Mutating a nanobody against Pedobacter TonB

The target is the energy transducer TonB from Pedobacter: MKKIALILLVSILGYHLGQAQTTTKGDELYSFVALKNPPQFPGGLPKFYKFLSDNLKYPAAARAKNIKGNVFASFVIEKDGSLGDIKILRGLGSGTEEEAERVLKSSPKWKPGSLNGKPVRTQYNIPIKFFPN

The starting nanobody, numbered sequentially along its chain: EVQLVESGGGLVQPGGSLRLSCAASGRGVDYFDYGWFRQAPGKGRELVASIGAGSDFTYYPDSVEGRFTISRDNAKRMVYLQMNSLRAEDTAVYYCAAGVLADGKFEPLYWGQGTQVTVSS

Co-folded model of the target and the binder:
Amino acid sequence: MKKIALILLVSILGYHLGQAQTTTKGDELYSFVALKNPPQFPGGLPKFYKFLSDNLKYPAAARAKNIKGNVFASFVIEKDGSLGDIKILRGLGSGTEEEAERVLKSSPKWKPGSLNGKPVRTQYNIPIKFFPN
Amino acid sequence: EVQLVESGGGLVQPGGSLRLSCAASGRGVDYFDYGWFRQAPGKGRELVASIGAGSDFTYYPDSVEGRFTISRDNAKRMVYLQMNSLRAEDTAVYYCAAGVLADGKFEPLYWGQGTQVTVSS
């Protein structure tokens, strides 16, 4: 077997040779906004935003400081429709990050996104509104 | 906290090309969506390119489509703007922004300091 070292002259891939359990194919992550068949929350995206709104518990510490605004989160809708890899991109402090994470973890399963008839993992970035009342 | 540092601006002749770079550092930089904005003298900031976290979605307004290309390299934590066929009206300060693509709009959350691009003969 040749190591091309990519012979520097050739960038390449000298590993297409029958071994290969790289990170497996099928772990590729797609953007929600890019898919023709994106993930679907039960009843559609308006119901997802209502789910967030109905289940969000405004933290007492945030209320005491009159904190208002959006917490921005990233999460993955997995091939089985569960949500994982929840990251807070920008929070407001005072428990809002933890609350956004808690509500997202409580999501029912989604119908996963698909590409060429197969389910795919999909990343979705959203604002979550934290306003009193 | 996210920090963004742009580089690669300069003076270029009409019809020329320039590549801007944005180095991102801080927590969670791989998960953001990114955009390039520009601000000409006396005008507001205008989005000229955006790219999704998966790199599989890009958007360009008509004024630059076909001439500008955004890309990202998560391993290097870099975002790029390749600008070709530059025109005098492309003269502006160019800003990198980390943000969120939601509802068909890019919401900037963090900004770089900007890099000047001047297109002049």
């Amino acid at each position: 077997m040749k190591k091309i070292a990519l012979i520097l002259l050739v960038s390449i891939l000298g590993y297409h040779l029958g071994q290969a359990q790289t990170t497996t194919k099928g772990d590729e992550l797609y953007s929600f906004v890019a898919l023709k068949n994106p993930p679907q929350f039960p009843g559609g995206l308006p119901k997802f935003y209502k789910f967030l709104s109905d289940n969000l518990k405004y933290p007492a510490a945030a209320r005491a400081k009159n904190i208002k605004g959006n917490v921005f989160a990233s999460f993955v809708i997995e091939k089985d429709g569960s949500l994982g890899d929840i990251k807070i991109l920008r929070g407001l402090g005072s428990g809002t990050e933890e609350e956004a994470e808690r509500v997202l973890k409580s999501s029912p399963k989604w119908k996963p996104g698909s590409l060429n008839g197969k389910p795919v993992r999909t990343q979705y970035n959203i604002p979550i509104k934290f306003f009193p009342n | 906290e996210v920090q963004l540092v742009e580089s690669g601006g300069g003076l270029v002749q009409p019809g020329g090309s320039l590549r801007l770079s944005c180095a991102a550092s801080g927590r969670g930089v791989d998960y953001f969506d990114y955009g390039w904005f520009r601000q000409a003298p006396g005008k507001g900031r205008e989005l000229v390119a955006s790219i999704g976290a998966g790199s599989d979605f890009t958007y360009y307004p008509d004024s630059v489509e076909g001439r500008f290309t955004i890309s990202r390299d998560n391993a290097k934590r870099m975002v790029y703007l390749q600008m070709n066929s530059l025109r005098a009206e492309d003269t502006a300060v160019y800003y990198c922004a980390a943000g969120v693509l939601a509802d068909g709009k890019f919401e900037p959350l963090y900004w770089g300091q900007g890099t000047q691009v001047t297109v002049s003969s």

All structures and binding effects here are predicted by computation, not measured in a laboratory.

The first round tries Asp33Leu/Asp56Lys on the starting binder, our initial incumbent. Asp33 in CDR1 hydrogen-bonds to TonB's Asn125, while Asp56 in CDR2 rests against and hydrogen-bonds to TonB's Ser31. Is predicted binding weaker or stronger? Much weaker, and no reliable pose emerges. Leucine's side chain cannot hydrogen-bond and lysine reverses a charge, so either could be responsible.

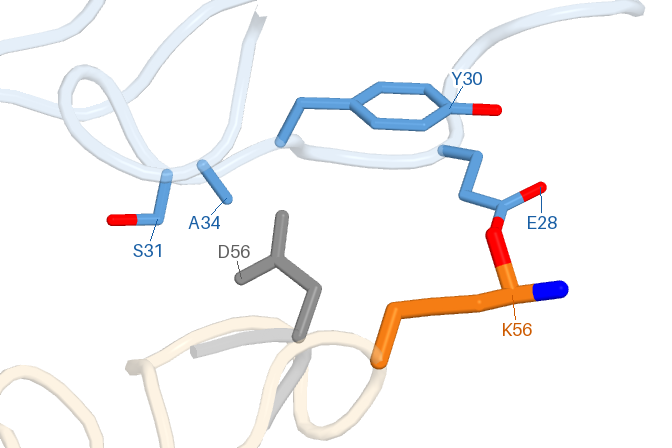
Asp56Lys near TonB's Glu28, Tyr30, Ser31 and Ala34, with the old side chain gray, the new one orange and target residues blue. Throughout, dashed lines are the polar contacts of just the one model drawn; some don't hold up in repeat predictions, and the text doesn't count them.

Leu109 in the binder's CDR3 packs against TonB's Phe72 and Arg90, and its backbone hydrogen-bonds to that arginine. Does Leu109Met retain, exceed or fall short of the incumbent's predicted binding? It falls far short, with no dependable placement on the target. Methionine is also hydrophobic, so leucine's particular shape probably matters.

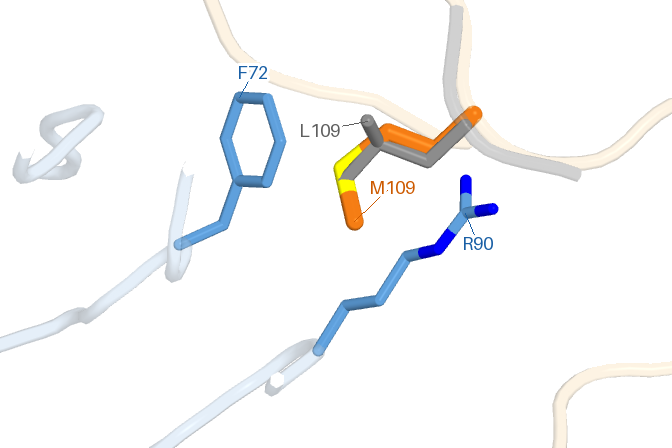
Leu109Met beside TonB's Phe72 and Arg90.

The binder's Ala53 in CDR2 grazes TonB's Ser31, Gln123 and Asn125, while Asp103 in CDR3 has no consistent contact. What does Ala53Glu/Asp103Ile do to the modelled complex? It weakens it greatly, leaving the pose uncertain. Glutamate may crowd a space suited to alanine, though the isoleucine could also contribute.

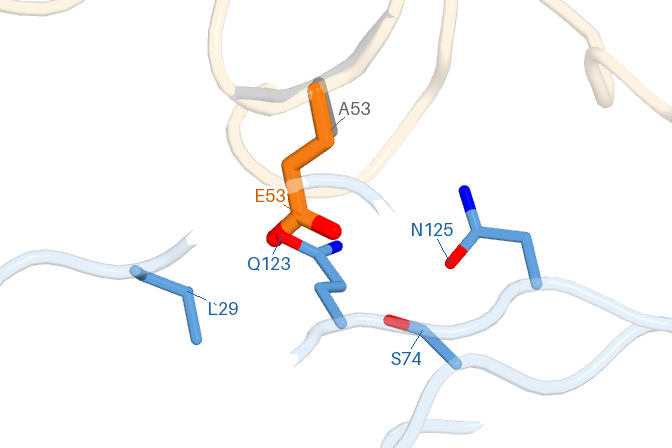
Overlay of Ala53Glu near TonB's Leu29, Ser74, Gln123 and Asn125.

Tyr31 in the binder's CDR1 leans on TonB's Lys87 and makes backbone hydrogen bonds to its Gln123 and Asn125. The binder's Asp56 holds the target's Ser31. Is Tyr31Trp/Asp56Asn predicted to bind more weakly or more strongly? Neither, so the incumbent stays. Trp31 keeps those contacts and adds packing against TonB's Gln123. Asn56 trades the target's Ser31 for its Tyr30, and the binder's Ser55 gains a hydrogen bond to TonB's Glu28. Both mutations seem tolerated, although gains may be offsetting losses.

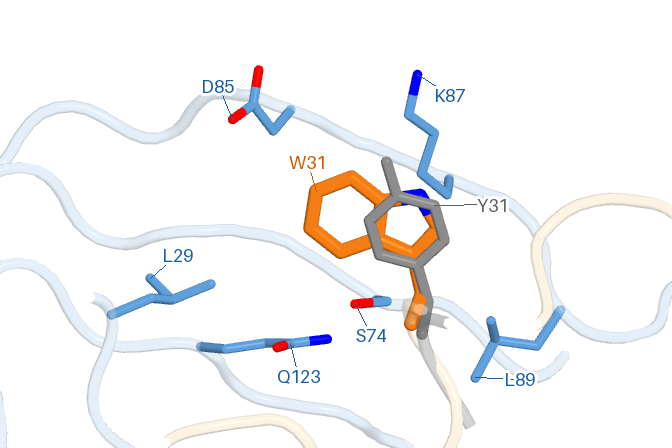
Tyr31Trp among TonB's Ser74, Asp85, Lys87, Leu89 and Gln123.

The binder's Phe32 in CDR1 sits against TonB's Leu89, and Phe57 in CDR2 covers the target's helical Val33 and Ala34. Does Phe32Gln/Phe57Ile match, beat or trail the incumbent in predicted binding? It trails badly, and its pose is unresolved. Removing both rings probably costs hydrophobic packing, in shares we cannot separate.

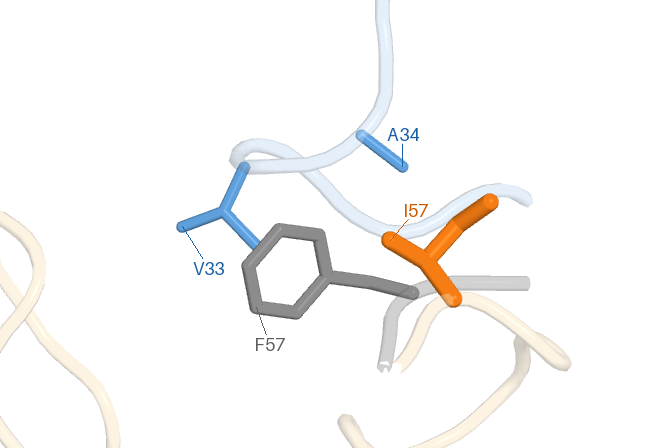
Overlay of Phe57Ile beside TonB's Val33 and Ala34.

Tyr31Val/Asp33Asn replaces the ring on TonB's Lys87 and the carboxylate bonded to its Asn125. What happens to the computed strength of the complex? It drops. Val31 packs against the target's Ser74 and Lys87 and keeps the backbone bond to Asn125, but loses the one to Gln123. The binder's Asn33 only brushes TonB's Asn125. Either lost hydrogen bond could explain the decline.

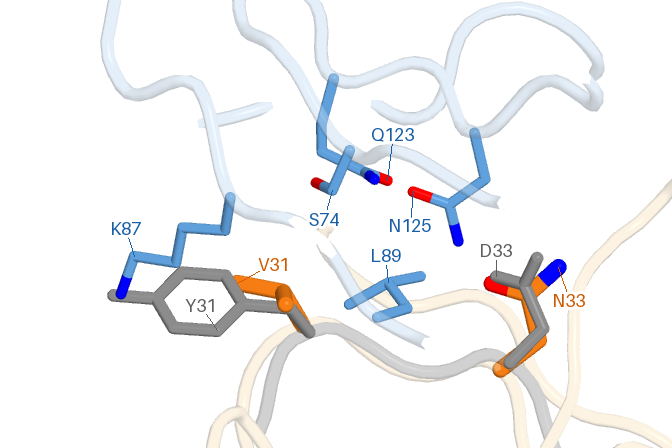
Tyr31Val/Asp33Asn near TonB's Ser74, Lys87, Gln123 and Asn125.

In the binder's CDR3, Val100 nestles against TonB's Phe72 and Asn125, and Leu109 against its Phe72 and Arg90. Should we expect weaker or stronger binding from Val100Phe/Leu109Ile? Far weaker, with no trustworthy pose. A bulky ring and a relocated branch may each spoil the fit around the target's Phe72.

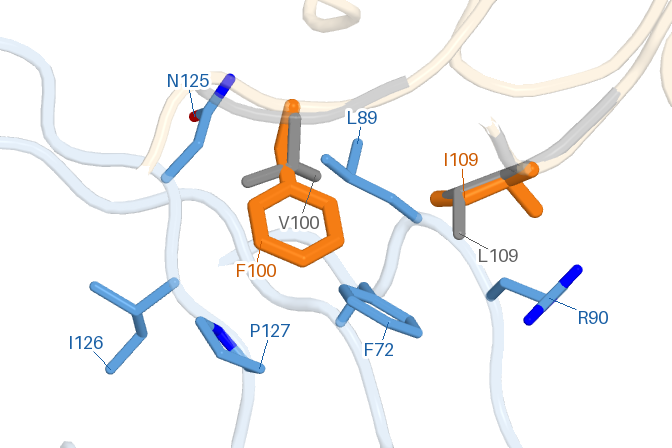
Overlay of Val100Phe/Leu109Ile near TonB's Phe72, Arg90, Asn125 and Ile126.

Phe32Arg/Val100Glu puts charges where the binder meets TonB's Leu89, Phe72 and Asn125. Does predicted binding hold, rise or fall? It falls steeply, and the binder finds no convincing position. Charged groups give up water at a cost, which these largely nonpolar contacts are unlikely to repay.

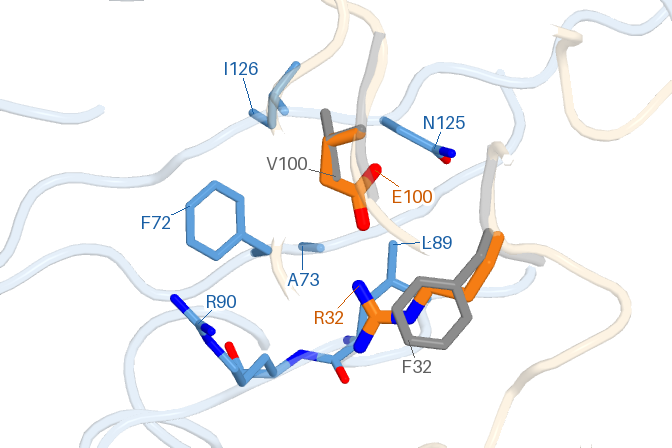
Overlay of Phe32Arg/Val100Glu near TonB's Phe72, Leu89, Arg90 and Asn125.

The binder's Ala102 in CDR3 lies just within reach of TonB's Asn125 and Pro127. What does Ala102Val do to the modelled complex? It strengthens it, and this variant becomes the incumbent. Val102 packs against the target's Pro127, its extra methyl groups apparently closing a gap beside the nonpolar ring.

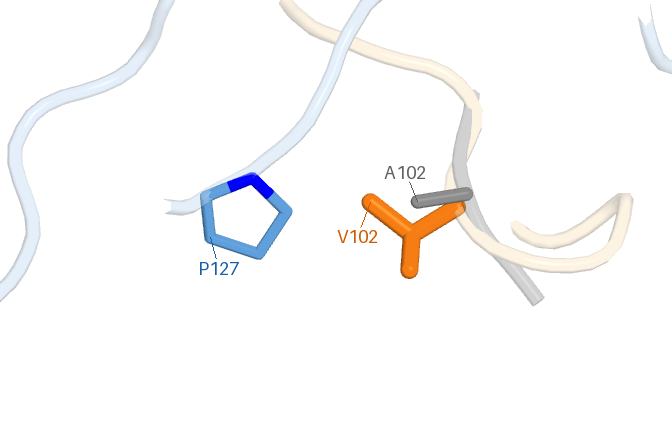
Overlay of Ala102Val beside TonB's Pro127.

Tyr31Glu, made on the new incumbent, replaces the ring that lies against TonB's Lys87. Is predicted binding weaker or stronger? Much weaker, without a credible pose. A charge pair with lysine might look attractive, but the tolerance of tryptophan suggests that this site prefers a broad aromatic surface.

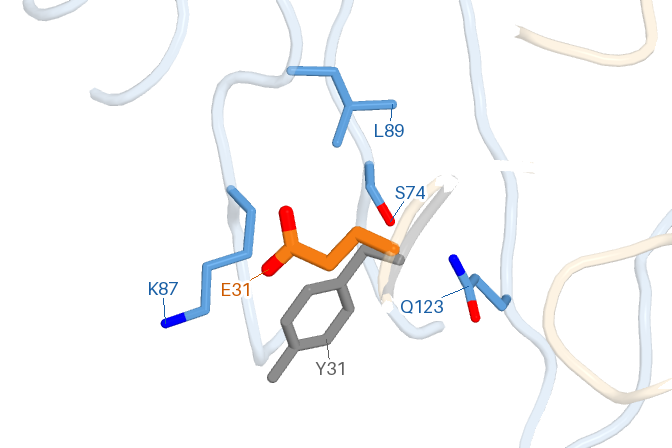
Overlay of Tyr31Glu near TonB's Ser74, Lys87, Leu89 and Gln123.

Phe32Asp changes only the binder residue resting on TonB's Leu89. Does it retain, exceed or fall short of the incumbent's computed binding? It falls short by a wide margin, and no pose can be trusted. A small carboxylate is presumably a poor partner for leucine, consistent with the glutamine and arginine variants.

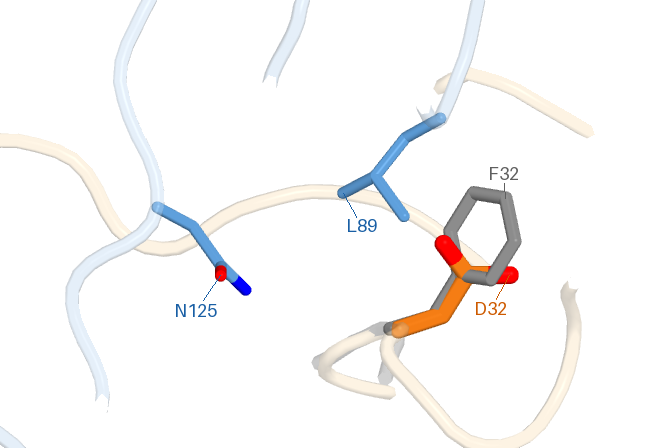
Overlay of Phe32Asp near TonB's Leu89 and Asn125.

The binder's Phe57 covers TonB's Val33 and Ala34, and Tyr110 in CDR3 lies against its Arg90. How does Phe57Leu/Tyr110Trp affect the predicted complex? It weakens it sharply. The pose moves, leaving Leu57 skimming the target's Ser31, Val33 and Ala34, and Trp110 skimming its Leu89. The binder's Asp56 stops packing against TonB's Tyr30 and Ser31, and Leu109 loses its backbone bond to the target's Arg90. Either mutation may have unseated these neighbors.

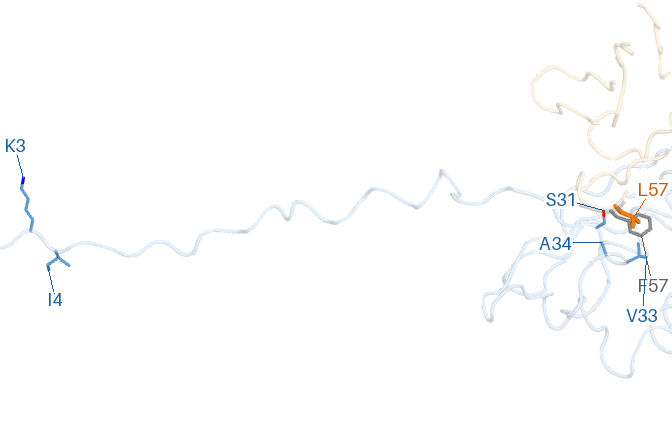
Phe57Leu near TonB's Ser31, Val33 and Ala34.

Phe32Ile/Leu109Glu alters the binder's contact with TonB's Leu89 and its hold on the target's Phe72 and Arg90. Is binding expected to be weaker or stronger? Far weaker. In a shifted pose, Glu109 still meets TonB's Phe72 and forms a salt bridge with Arg90, but lacks the backbone bond. Ile32 hardly reaches the target's Leu89, which the binder's Tyr31 now contacts, and the binder's Glu107 leaves TonB's Phe72. The salt bridge seems unable to make up for these losses.

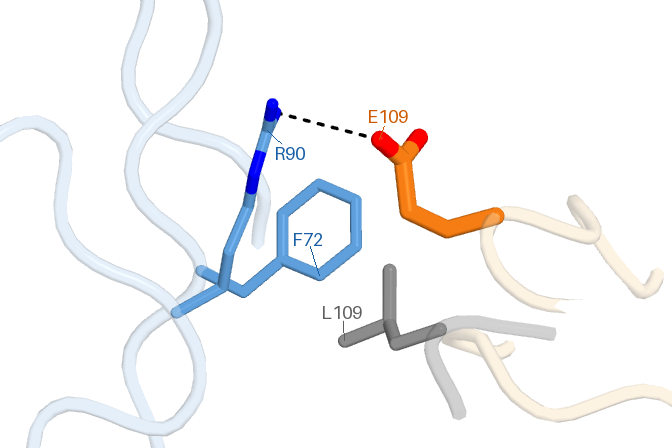
Leu109Glu beside TonB's Phe72 and Arg90.

Asp33Met replaces the binder's side chain that hydrogen-bonds to TonB's Asn125. Does predicted binding match, beat or trail the incumbent's? It trails by a long way. The pose changes, and Met33 makes only glancing contact with that asparagine. With the leucine and asparagine variants, this suggests that the short carboxylate helps position the binder.

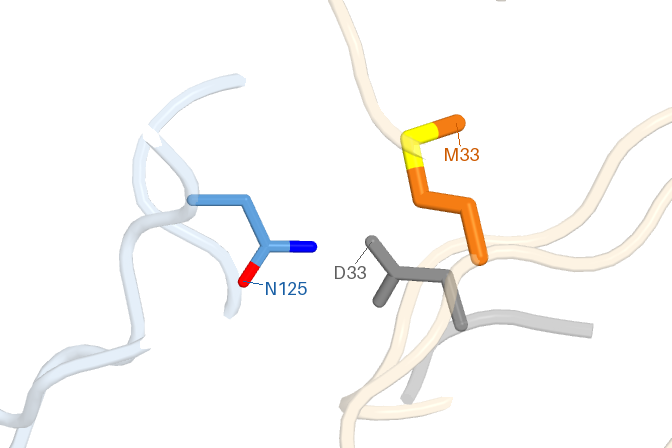
Asp33Met beside TonB's Asn125.

The binder's Thr58 in CDR2 has no lasting target contact, and Leu101 in CDR3 lightly touches TonB's Val33 and Asn125. What does Thr58Leu/Leu101Phe do to the computed complex? It strengthens it, and both mutations join Ala102Val in the incumbent. The pose shifts, yet Leu58 only brushes the target's Ile7 and Phe101 its Val33. Such faint contacts do not explain the gain.

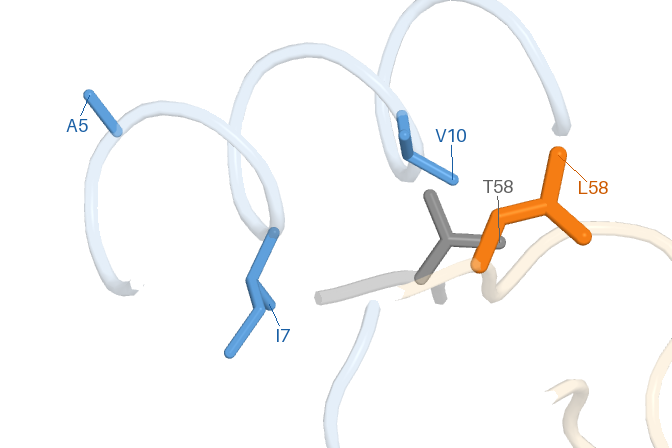
Thr58Leu near TonB's Ala5, Ile7 and Val10.

The binder's Gly28 in CDR1 grazes TonB's Leu89, while Pro108 in CDR3 makes no steady contact. Is Gly28Leu/Pro108Thr weaker or stronger in predicted binding? Stronger, and both mutations are kept. Leu28 packs against TonB's Lys87, while Thr108 stays clear of the target. As the pose adjusts, the binder's Arg27 hydrogen-bonds to the backbone of TonB's Ile88 and Leu89, and Tyr31 to the target's Asp85, although the binder's Tyr110 leaves TonB's Arg90. The broader CDR1 contact plausibly explains the gain, but neither mutation is tested alone.

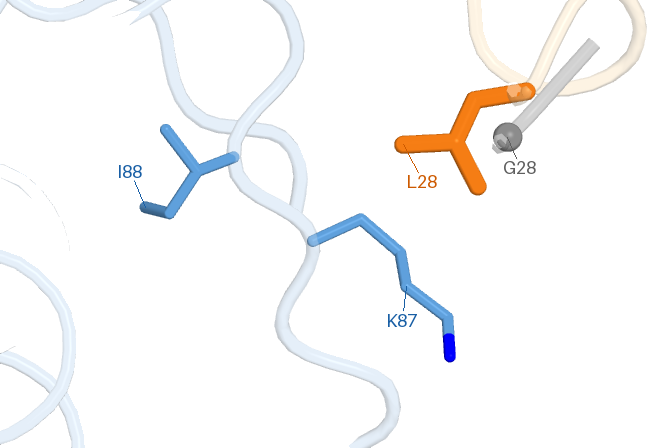
Gly28Leu beside TonB's Lys87 and Ile88.

The best design overall carries Gly28Leu/Thr58Leu/Leu101Phe/Ala102Val/Pro108Thr and is predicted to bind far better than the start, with a confidently modelled interface: EVQLVESGGGLVQPGGSLRLSCAASGRLVDYFDYGWFRQAPGKGRELVASIGAGSDFLYYPDSVEGRFTISRDNAKRMVYLQMNSLRAEDTAVYYCAAGVFVDGKFETLYWGQGTQVTVSS

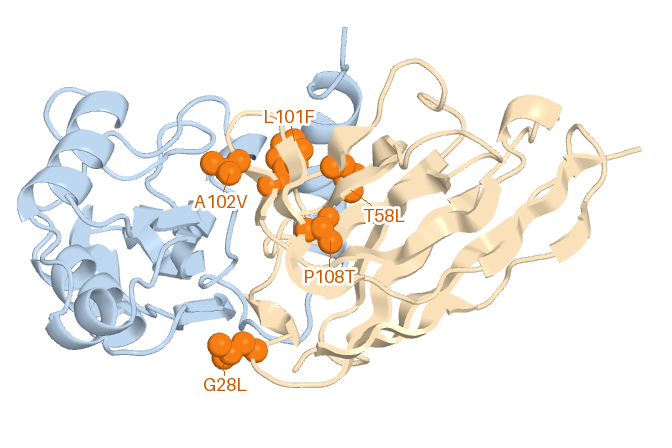
The whole final complex, with TonB pale blue, the binder pale orange and side chains that differ from the start as orange spheres.

The predictions favor a binder that covers TonB's strands with closely fitted side chains. In CDR1, that means an aromatic residue at 31 against the target's Lys87, phenylalanine at 32 on its Leu89, and aspartate at 33 bonded to its Asn125. The binder's Arg27 and Leu28 extend this patch. In CDR3, Val100 and Leu109 share TonB's Phe72, Leu109 also holds the target's Arg90, and valine at 102 reaches its Pro127. In CDR2, the best design keeps a small Ala53 against TonB's Gln123, Gly54 and Asp56 bonded to its Ser31, and Phe57 over its Val33 and Ala34, though this loop's mutations were only tested in pairs.

The predictions argue against charges at the binder's packing positions, even near a target lysine or arginine, against replacing Asp33, and against assuming that similar hydrophobic residues are interchangeable. They favor preserving the established contacts and adding nonpolar bulk where the binder only just reaches TonB.